# Editing a minibinder against an SCP2 sterol-binding protein

The target is an SCP2 sterol-binding domain-containing protein from Oceanospirillaceae.

Target sequence: MSQDISVQRIFAKLAERFNAENASGLEAVFQFALEDADSFYIDVREQQFSANWGEHKDPDITLLLSEATLAEVVSGELDGMSAFLKGQLRAEGNLMLATRLGKLFR

Starting minibinder sequence: DRRRRLRRLFARFEDEEDREELFEEIVDELEEILRENPEEIRREVVEALRELIRLARGGEDEDEREEAQRRIIIFFFFFLA

Predicted complex (target, then binder):
Amino acid sequence: MSQDISVQRIFAKLAERFNAENASGLEAVFQFALEDADSFYIDVREQQFSANWGEHKDPDITLLLSEATLAEVVSGELDGMSAFLKGQLRAEGNLMLATRLGKLFR
Amino acid sequence: DRRRRLRRLFARFEDEEDREELFEEIVDELEEILRENPEEIRREVVEALRELIRLARGGEDEDEREEAQRRIIIFFFFFLA
Repeated sequence: MSQDISVQRIFAKLAERFNAENASGLEAVFQFALEDADSFYIDVREQQFSANWGEHKDPDITLLLSEATLAEVVSGELDGMSAFLKGQLRAEGNLMLATRLGKLFR
Repeated sequence: DRRRRLRRLFARFEDEEDREELFEEIVDELEEILRENPEEIRREVVEALRELIRLARGGEDEDEREEAQRRIIIFFFFFLA
């Protein structure tokens, strides 16, 4: 019950912060593998994105983090680069796509 | 020109023999950037980066040191790419 509300707020924050200009030429699936909550992925293409529950069969990059860390990064309380440096956020797959992610949602 | 050199350095990231040399080159470059542009990088990020460099050089666990080096190298590429 309350867990679904928390992720729905994250989806809303992602939509609010999505920067279509910085998504030019990008077509990729970013998997968010949450350690302690239901995972989801975003599909970015044509300068738009969609948020989808579950695990994608073939994501281009997977981001591994806790729900709390994701909430803090999305809210702006924690810098995403700082989270990566501290090991709170890890990335597997096409790491070149991670260079786009910071600009996609700010 | 700098971006091209850095991309070639990143391509060396997965070669273990080159990783320690790459790490030191990247730390030198990062320190110069921080000195010349102290306001471009948020203080929280600088603090996390300095802690990670400390671990990469003086950590007691070799695996921990290698992981810190990898994160610094990846961070450098993300920051400057």

Every structure here, and every verdict on whether an edit helps, hurts or preserves binding, is computed rather than measured.

1. The first mutant is F77Y, which adds a hydroxyl to a ring in the binder's fourth helix. The reference, meaning the best design so far, is the starting sequence, which has no reliable placement on the target. The mutant is predicted to bind about as tightly, so the edit is dropped. Y77 rests against target M96, but that contact brings no evident advantage.

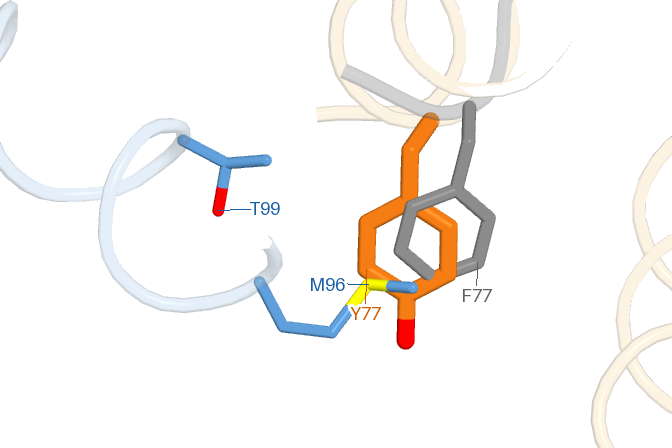
F77Y beside target M96 and T99, with the old side chain in gray, the new one in orange and target residues in blue. Here and below, any dashes link polar atoms that lie close in one sampled model; the description keeps to bonds found in a majority of the models.

2. D1S+V45H changes the binder's first residue and a valine in helix 3, neither of which has contacts that can be assigned yet. Predicted affinity rises sharply, and this mutant becomes the reference. H45 hydrogen-bonds to target D79 and S82 and nestles against M81, S82 and L85, while binder S1 makes no lasting contact. Histidine probably suits this partly polar, partly greasy patch because its ring can both pack and hydrogen-bond, though the edits are not tested separately.

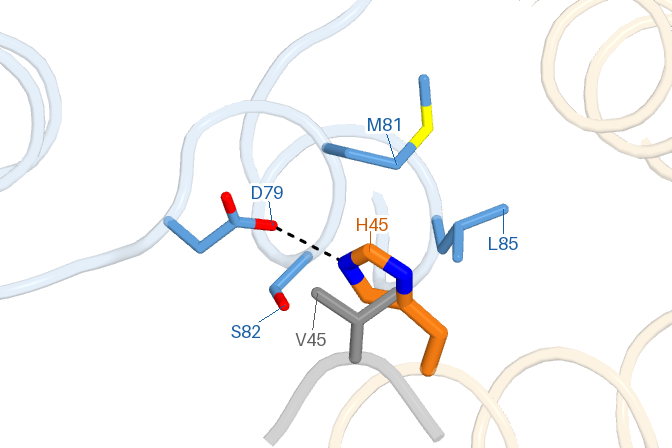
V45H among target D79, M81, S82 and L85.

3. R70Y replaces a helix 4 arginine that hydrogen-bonds to the backbone of target A91. Following the edit, the modelled complex is about equally stable, and R70 stays. The tyrosine keeps the backbone bond and also leans on target F84, so an added contact need not mean a better design.

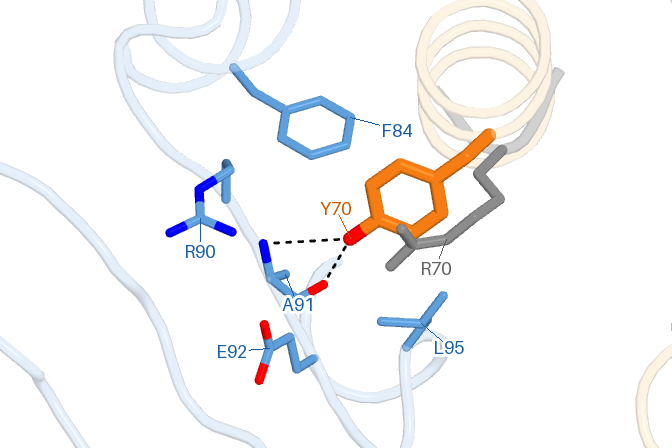
R70Y with target F84, R90, A91, E92 and L95.

4. L49A+F77M+F78L alters binder residues that touch target L85, M96 and M81, respectively. The complex shows severely impaired binding in the prediction, and the edits are discarded. The binder no longer has a dependable position, so new contacts cannot be read. Shortening a leucine and removing two aromatic rings may leave too little hydrophobic surface to cover the site.

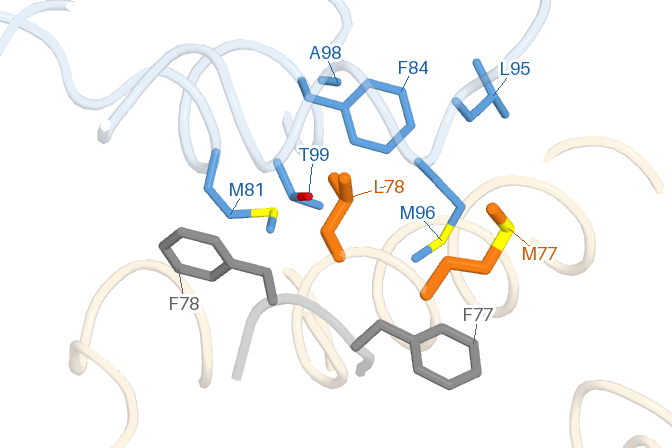
F78L and F77M with target M81, F84, L95, M96, A98 and T99.

5. Next is E44Q+R71Q+F75L. Binder E44 sits near the like charge of target D79, R71 lies against target F84 and hydrogen-bonds to its backbone, and F75 covers target M81 and L85. The mutant is predicted to bind far less tightly than the reference, which stands. Its placement is uncertain. Any relief of charge repulsion seems to be outweighed, perhaps by the shorter side chains at 71 and 75.

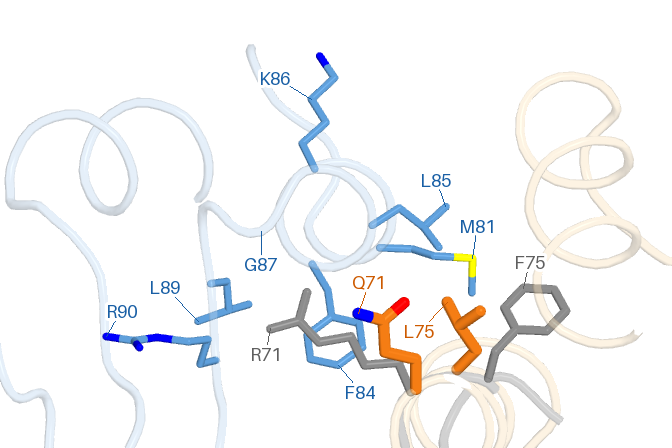
F75L and R71Q with nearby target residues, including M81, F84 and L85.

6. L52I+F77Y reshapes a helix 3 leucine touching target L85 and revisits the ring beside target M96. Computed affinity holds roughly steady, and neither edit is kept. I52 still meets L85, and Y77 reaches target L95 as well as M96. Elsewhere, binder E67 meets target R90 and binder R71 bonds to the L85 backbone, while binder R70 loses its bond to A91 and binder F75 leaves L85. The gains and losses may simply cancel.

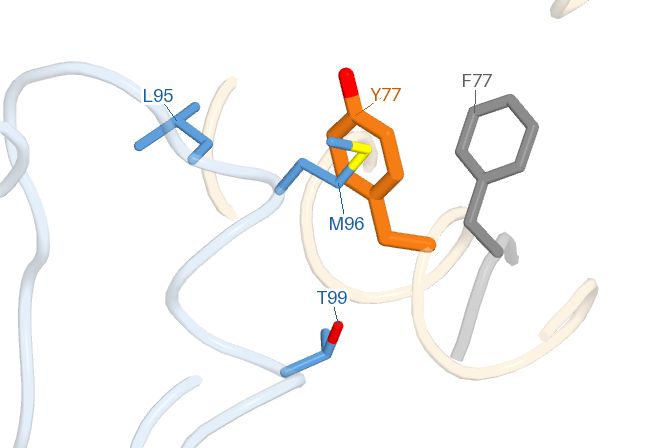
F77Y with target L95, M96 and T99.

7. R71Y+F75M puts a ring in place of the arginine on target F84, and a flexible chain in place of the ring on target M81 and L85. The complex is predicted to be much less stable, so the reference is unchanged. No clear binding mode emerges. Both new residues can make hydrophobic contacts, which suggests that shape or hydrogen bonding also matters on this face of helix 4.

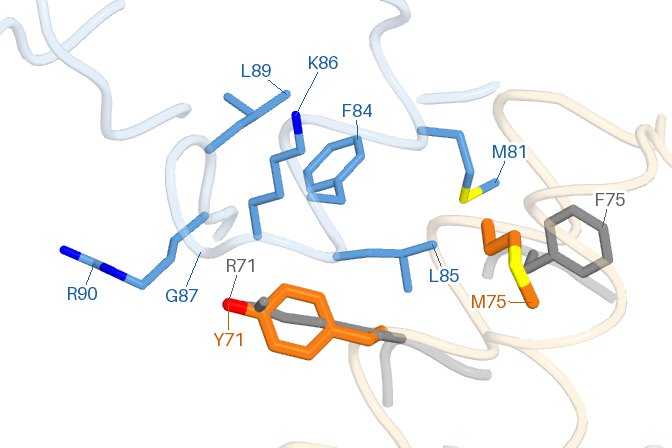
R71Y and F75M with target residues including M81, F84, L85 and R90.

8. R42L+E44Q+F75I edits the binder's loop arginine that forms a salt bridge with target D79, the glutamate near that same aspartate, and the ring over target M81 and L85. Predicted binding is greatly impaired, and the mutant is set aside. It cannot be placed reliably. Replacing F75 is a recurring feature of these losses, although the missing salt bridge could also contribute.

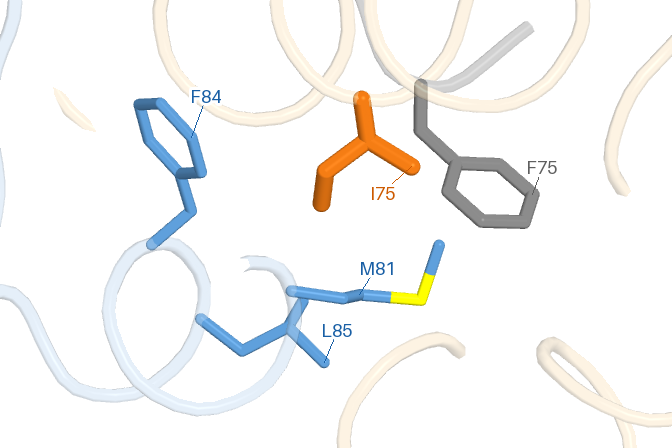
F75I with target M81, F84 and L85.

9. R42P+E44L+I74L again changes the charged pair near target D79, now together with a helix 4 isoleucine that contacts target F84 and L95. This mutant is expected to bind far less tightly and is not kept. Without a trustworthy structure, contacts cannot explain the drop. Proline might restrict the loop, or leucine might fit poorly where a beta-branched side chain sat.

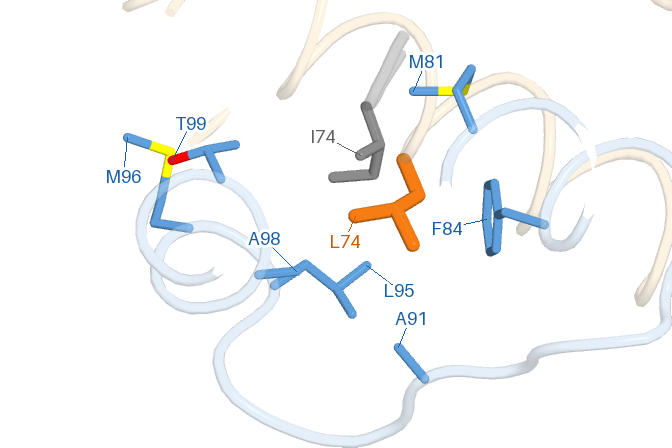
I74L with target residues including M81, F84, L95 and T99.

10. R71M+I73L+F78K falls entirely in helix 4, where R71 engages target F84, I73 has no regular partner and F78 touches target M81. The modelled complex is far less stable, and the reference stays. The binder finds no definite position. Plausibly, lysine brings a charge onto a greasy surface, while methionine cannot donate the hydrogen bond that arginine did.

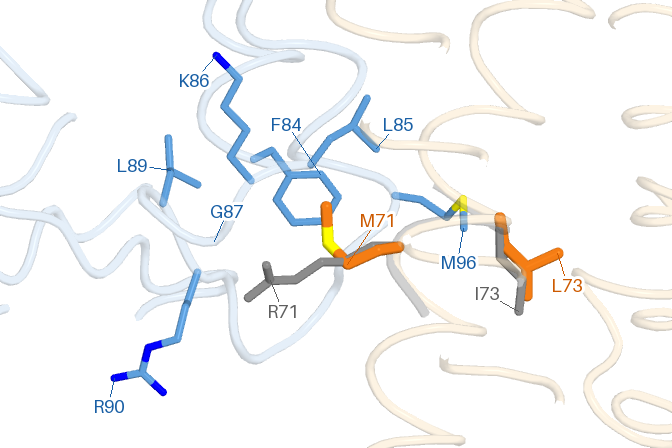
R71M and I73L, laid onto the earlier design's pose, with target residues including F84, L85, R90 and M96.

11. F78W enlarges the binder ring that rests on target M81. The complex shows improved predicted binding, and the mutant becomes the reference. W78 retains M81 and extends to target T99, while F13 in the binder's first helix picks up target L95. As the only edit, it earns the credit, probably because the broader indole covers more of this largely nonpolar surface.

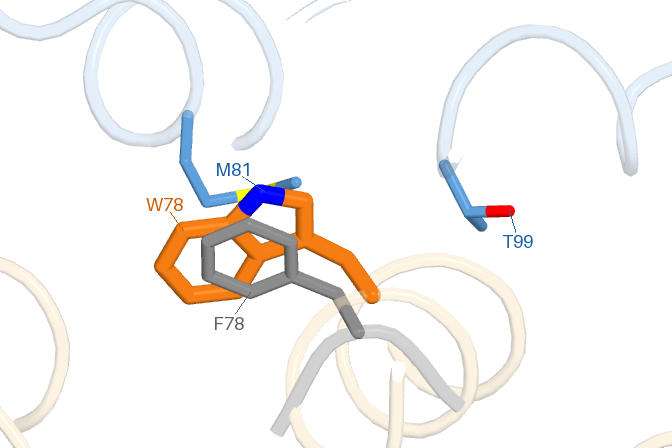
F78W with target M81 and T99.

12. R71D+W78K reverses the charge of the residue on target F84 and puts lysine in place of the tryptophan spanning target M81 and T99. The mutant is predicted to bind much less tightly, so both edits are dropped. No reliable arrangement is found. Aspartate is probably too short to mimic arginine's packing, and lysine again looks ill suited to an aromatic position, but their effects cannot be separated.

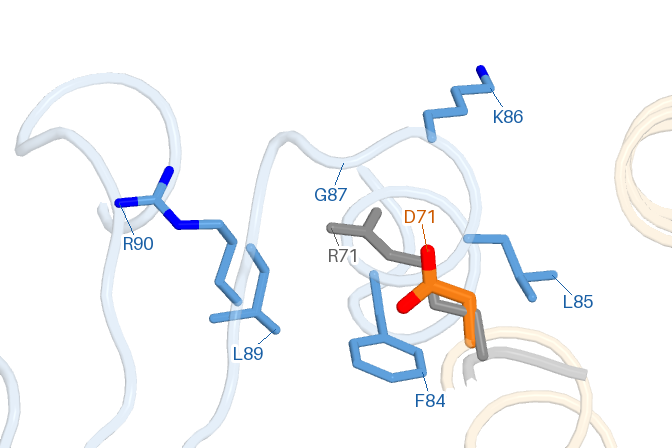
R71D, laid onto the earlier design's pose, with target residues including F84, L85, K86 and R90.

13. R42M+A48L+I74V changes the salt-bridge partner of target D79, a helix 3 alanine touching target L85, and the isoleucine on target F84 and L95. Computed affinity rises, and all three edits pass into the reference. M42 still lies against D79, V74 keeps its partners, and L48 spreads across target S82, L85 and K86. Binder E44 now hydrogen-bonds to S82 and forms a salt bridge with K86. Binder L49 leaves L85, while binder R71 gains contact with it and gives up its bond to the F84 backbone. Fuller packing at 48 is an appealing explanation, though it is not isolated. The salt bridge to D79 is evidently dispensable in this setting.

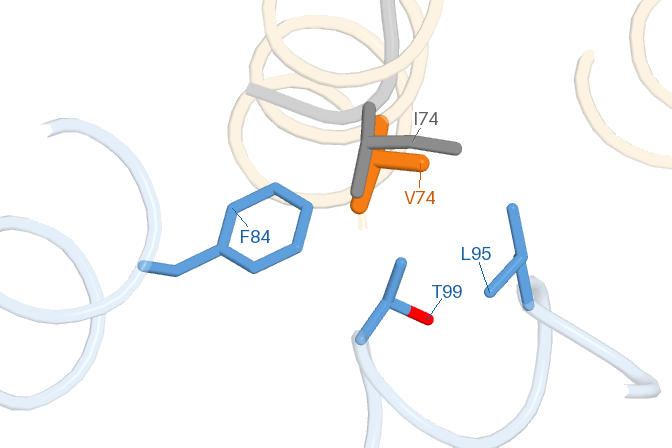
I74V with target F84, L95 and T99.

14. L48Y+L52I edits the leucine across target S82, L85 and K86 and its helix 3 neighbor on L85. Following these edits, the complex is predicted to be far less stable, and both leucines stay. The binder's position becomes uncertain. Since L52I was tolerated in mutant 6, suspicion falls on the tyrosine, which may be too bulky here.

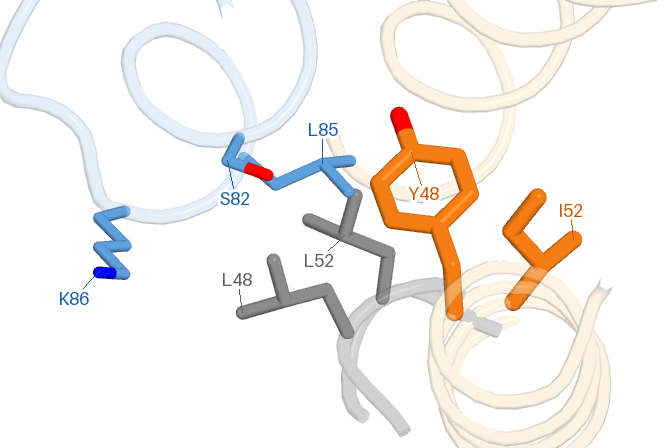
L48Y and L52I with target S82, L85 and K86.

15. M42S+R70L shortens the loop residue on target D79 and replaces an arginine that has no persistent target contact in the current reference. Modelled binding is essentially unchanged, so the reference stands. S42 loses touch with the target, and L70 only grazes target L95. Both positions appear peripheral in this design.

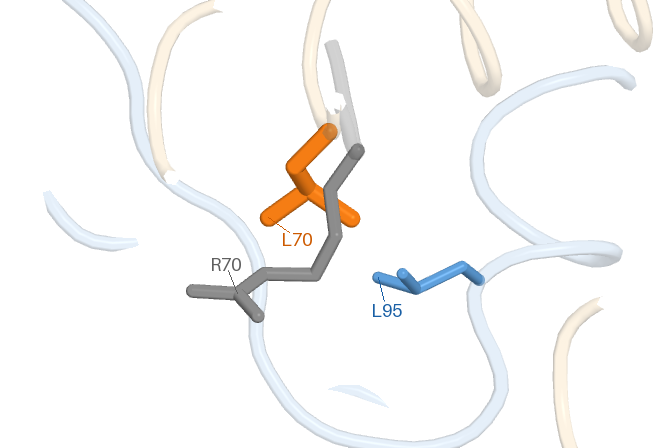
R70L with target L95.

16. R71H changes only the arginine lying along target F84 and L85. The mutant is predicted to bind less tightly, and R71 is retained. H71 touches the same residues and even hydrogen-bonds to the F84 backbone, so the contacts do not explain the loss. Arginine's length or charge may matter, which would fit the earlier losses involving this position.

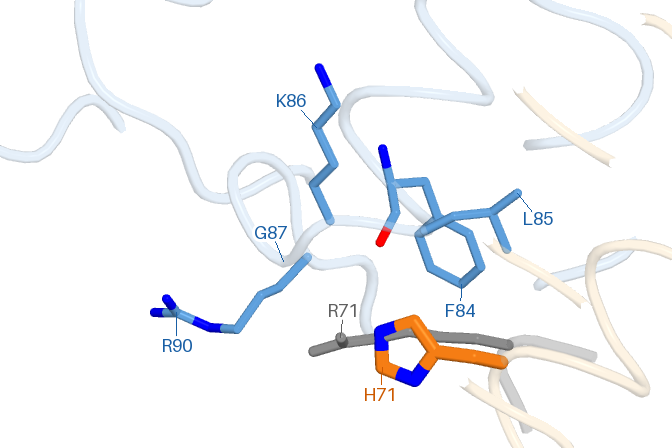
R71H with target F84, L85, K86, G87 and R90.

17. H45V+R71L+A81Y reverts the histidine bonded to target D79 and S82, replaces the arginine on target F84 and L85, and enlarges the terminal alanine, whose backbone bonds to target K103. Predicted affinity falls steeply, and nothing is carried forward. Like the starting design, which also has V45, the mutant lacks a well-defined placement. Losing the histidine is a likely cause, though the other edits may share the blame.

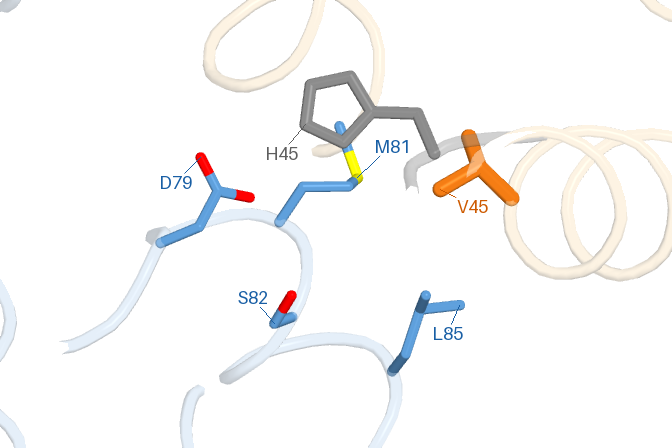
H45V with target D79, M81, S82 and L85.

18. D15N+L52N alters a binder loop residue with no regular target contact and the leucine at 52 that touches target L85. The computed complex is about equally stable, and the reference is kept. N15 remains uninvolved, while N52 hydrogen-bonds to the L85 backbone. That polar contact may make up for the lost hydrophobic one.

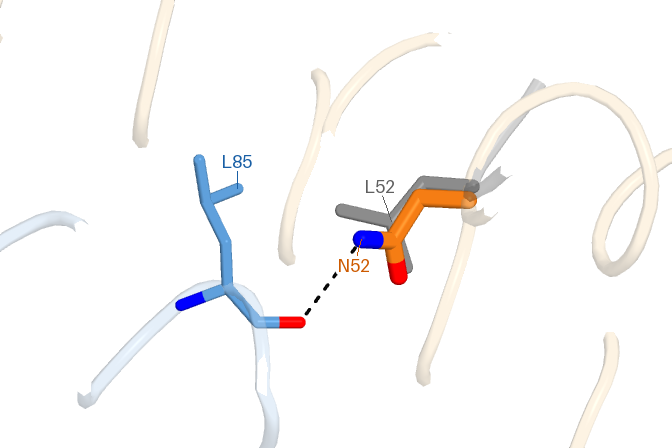
L52N with target L85.

The best design overall is mutant 13, which carries D1S+R42M+V45H+A48L+I74V+F78W. Its interface is modelled with confidence, and it is predicted to bind far better than the starting design.

Final sequence: SRRRRLRRLFARFEDEEDREELFEEIVDELEEILRENPEEIMREHVELLRELIRLARGGEDEDEREEAQRRIIVFFFWFLA

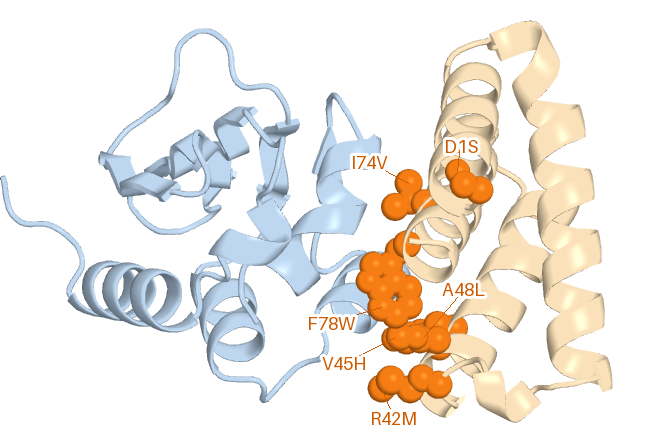
The whole final complex, with the target in pale blue, the binder in pale orange and side chains that differ from the start as orange spheres.

The predictions favor a binder whose third and fourth helices cover the target's hydrophobic M81, F84, L85 and L95 while meeting its polar D79, S82 and K86. On helix 3, that means histidine at 45 for both hydrogen bonding and packing, a medium-sized hydrophobic residue such as leucine at 48, and glutamate at 44 within reach of target S82 and K86. On helix 4, they favor arginine at 71, valine or isoleucine at 74, phenylalanine at 75 and a large aromatic at 78, preferably tryptophan. Binder L6, F10 and F13 add cover over target L95 and M96. Single edits support the choices at 71 and 78, while the others rest on combined edits and modelled contacts.

Binder positions 42, 52, 70 and 77 tolerate some variation. The predictions argue against giving up H45, R71 or F75, putting a bulky ring at 48, or placing a smaller or charged side chain at 78. They also favor judging the fit as a whole, since an extra contact or hydrogen bond does not reliably improve computed binding.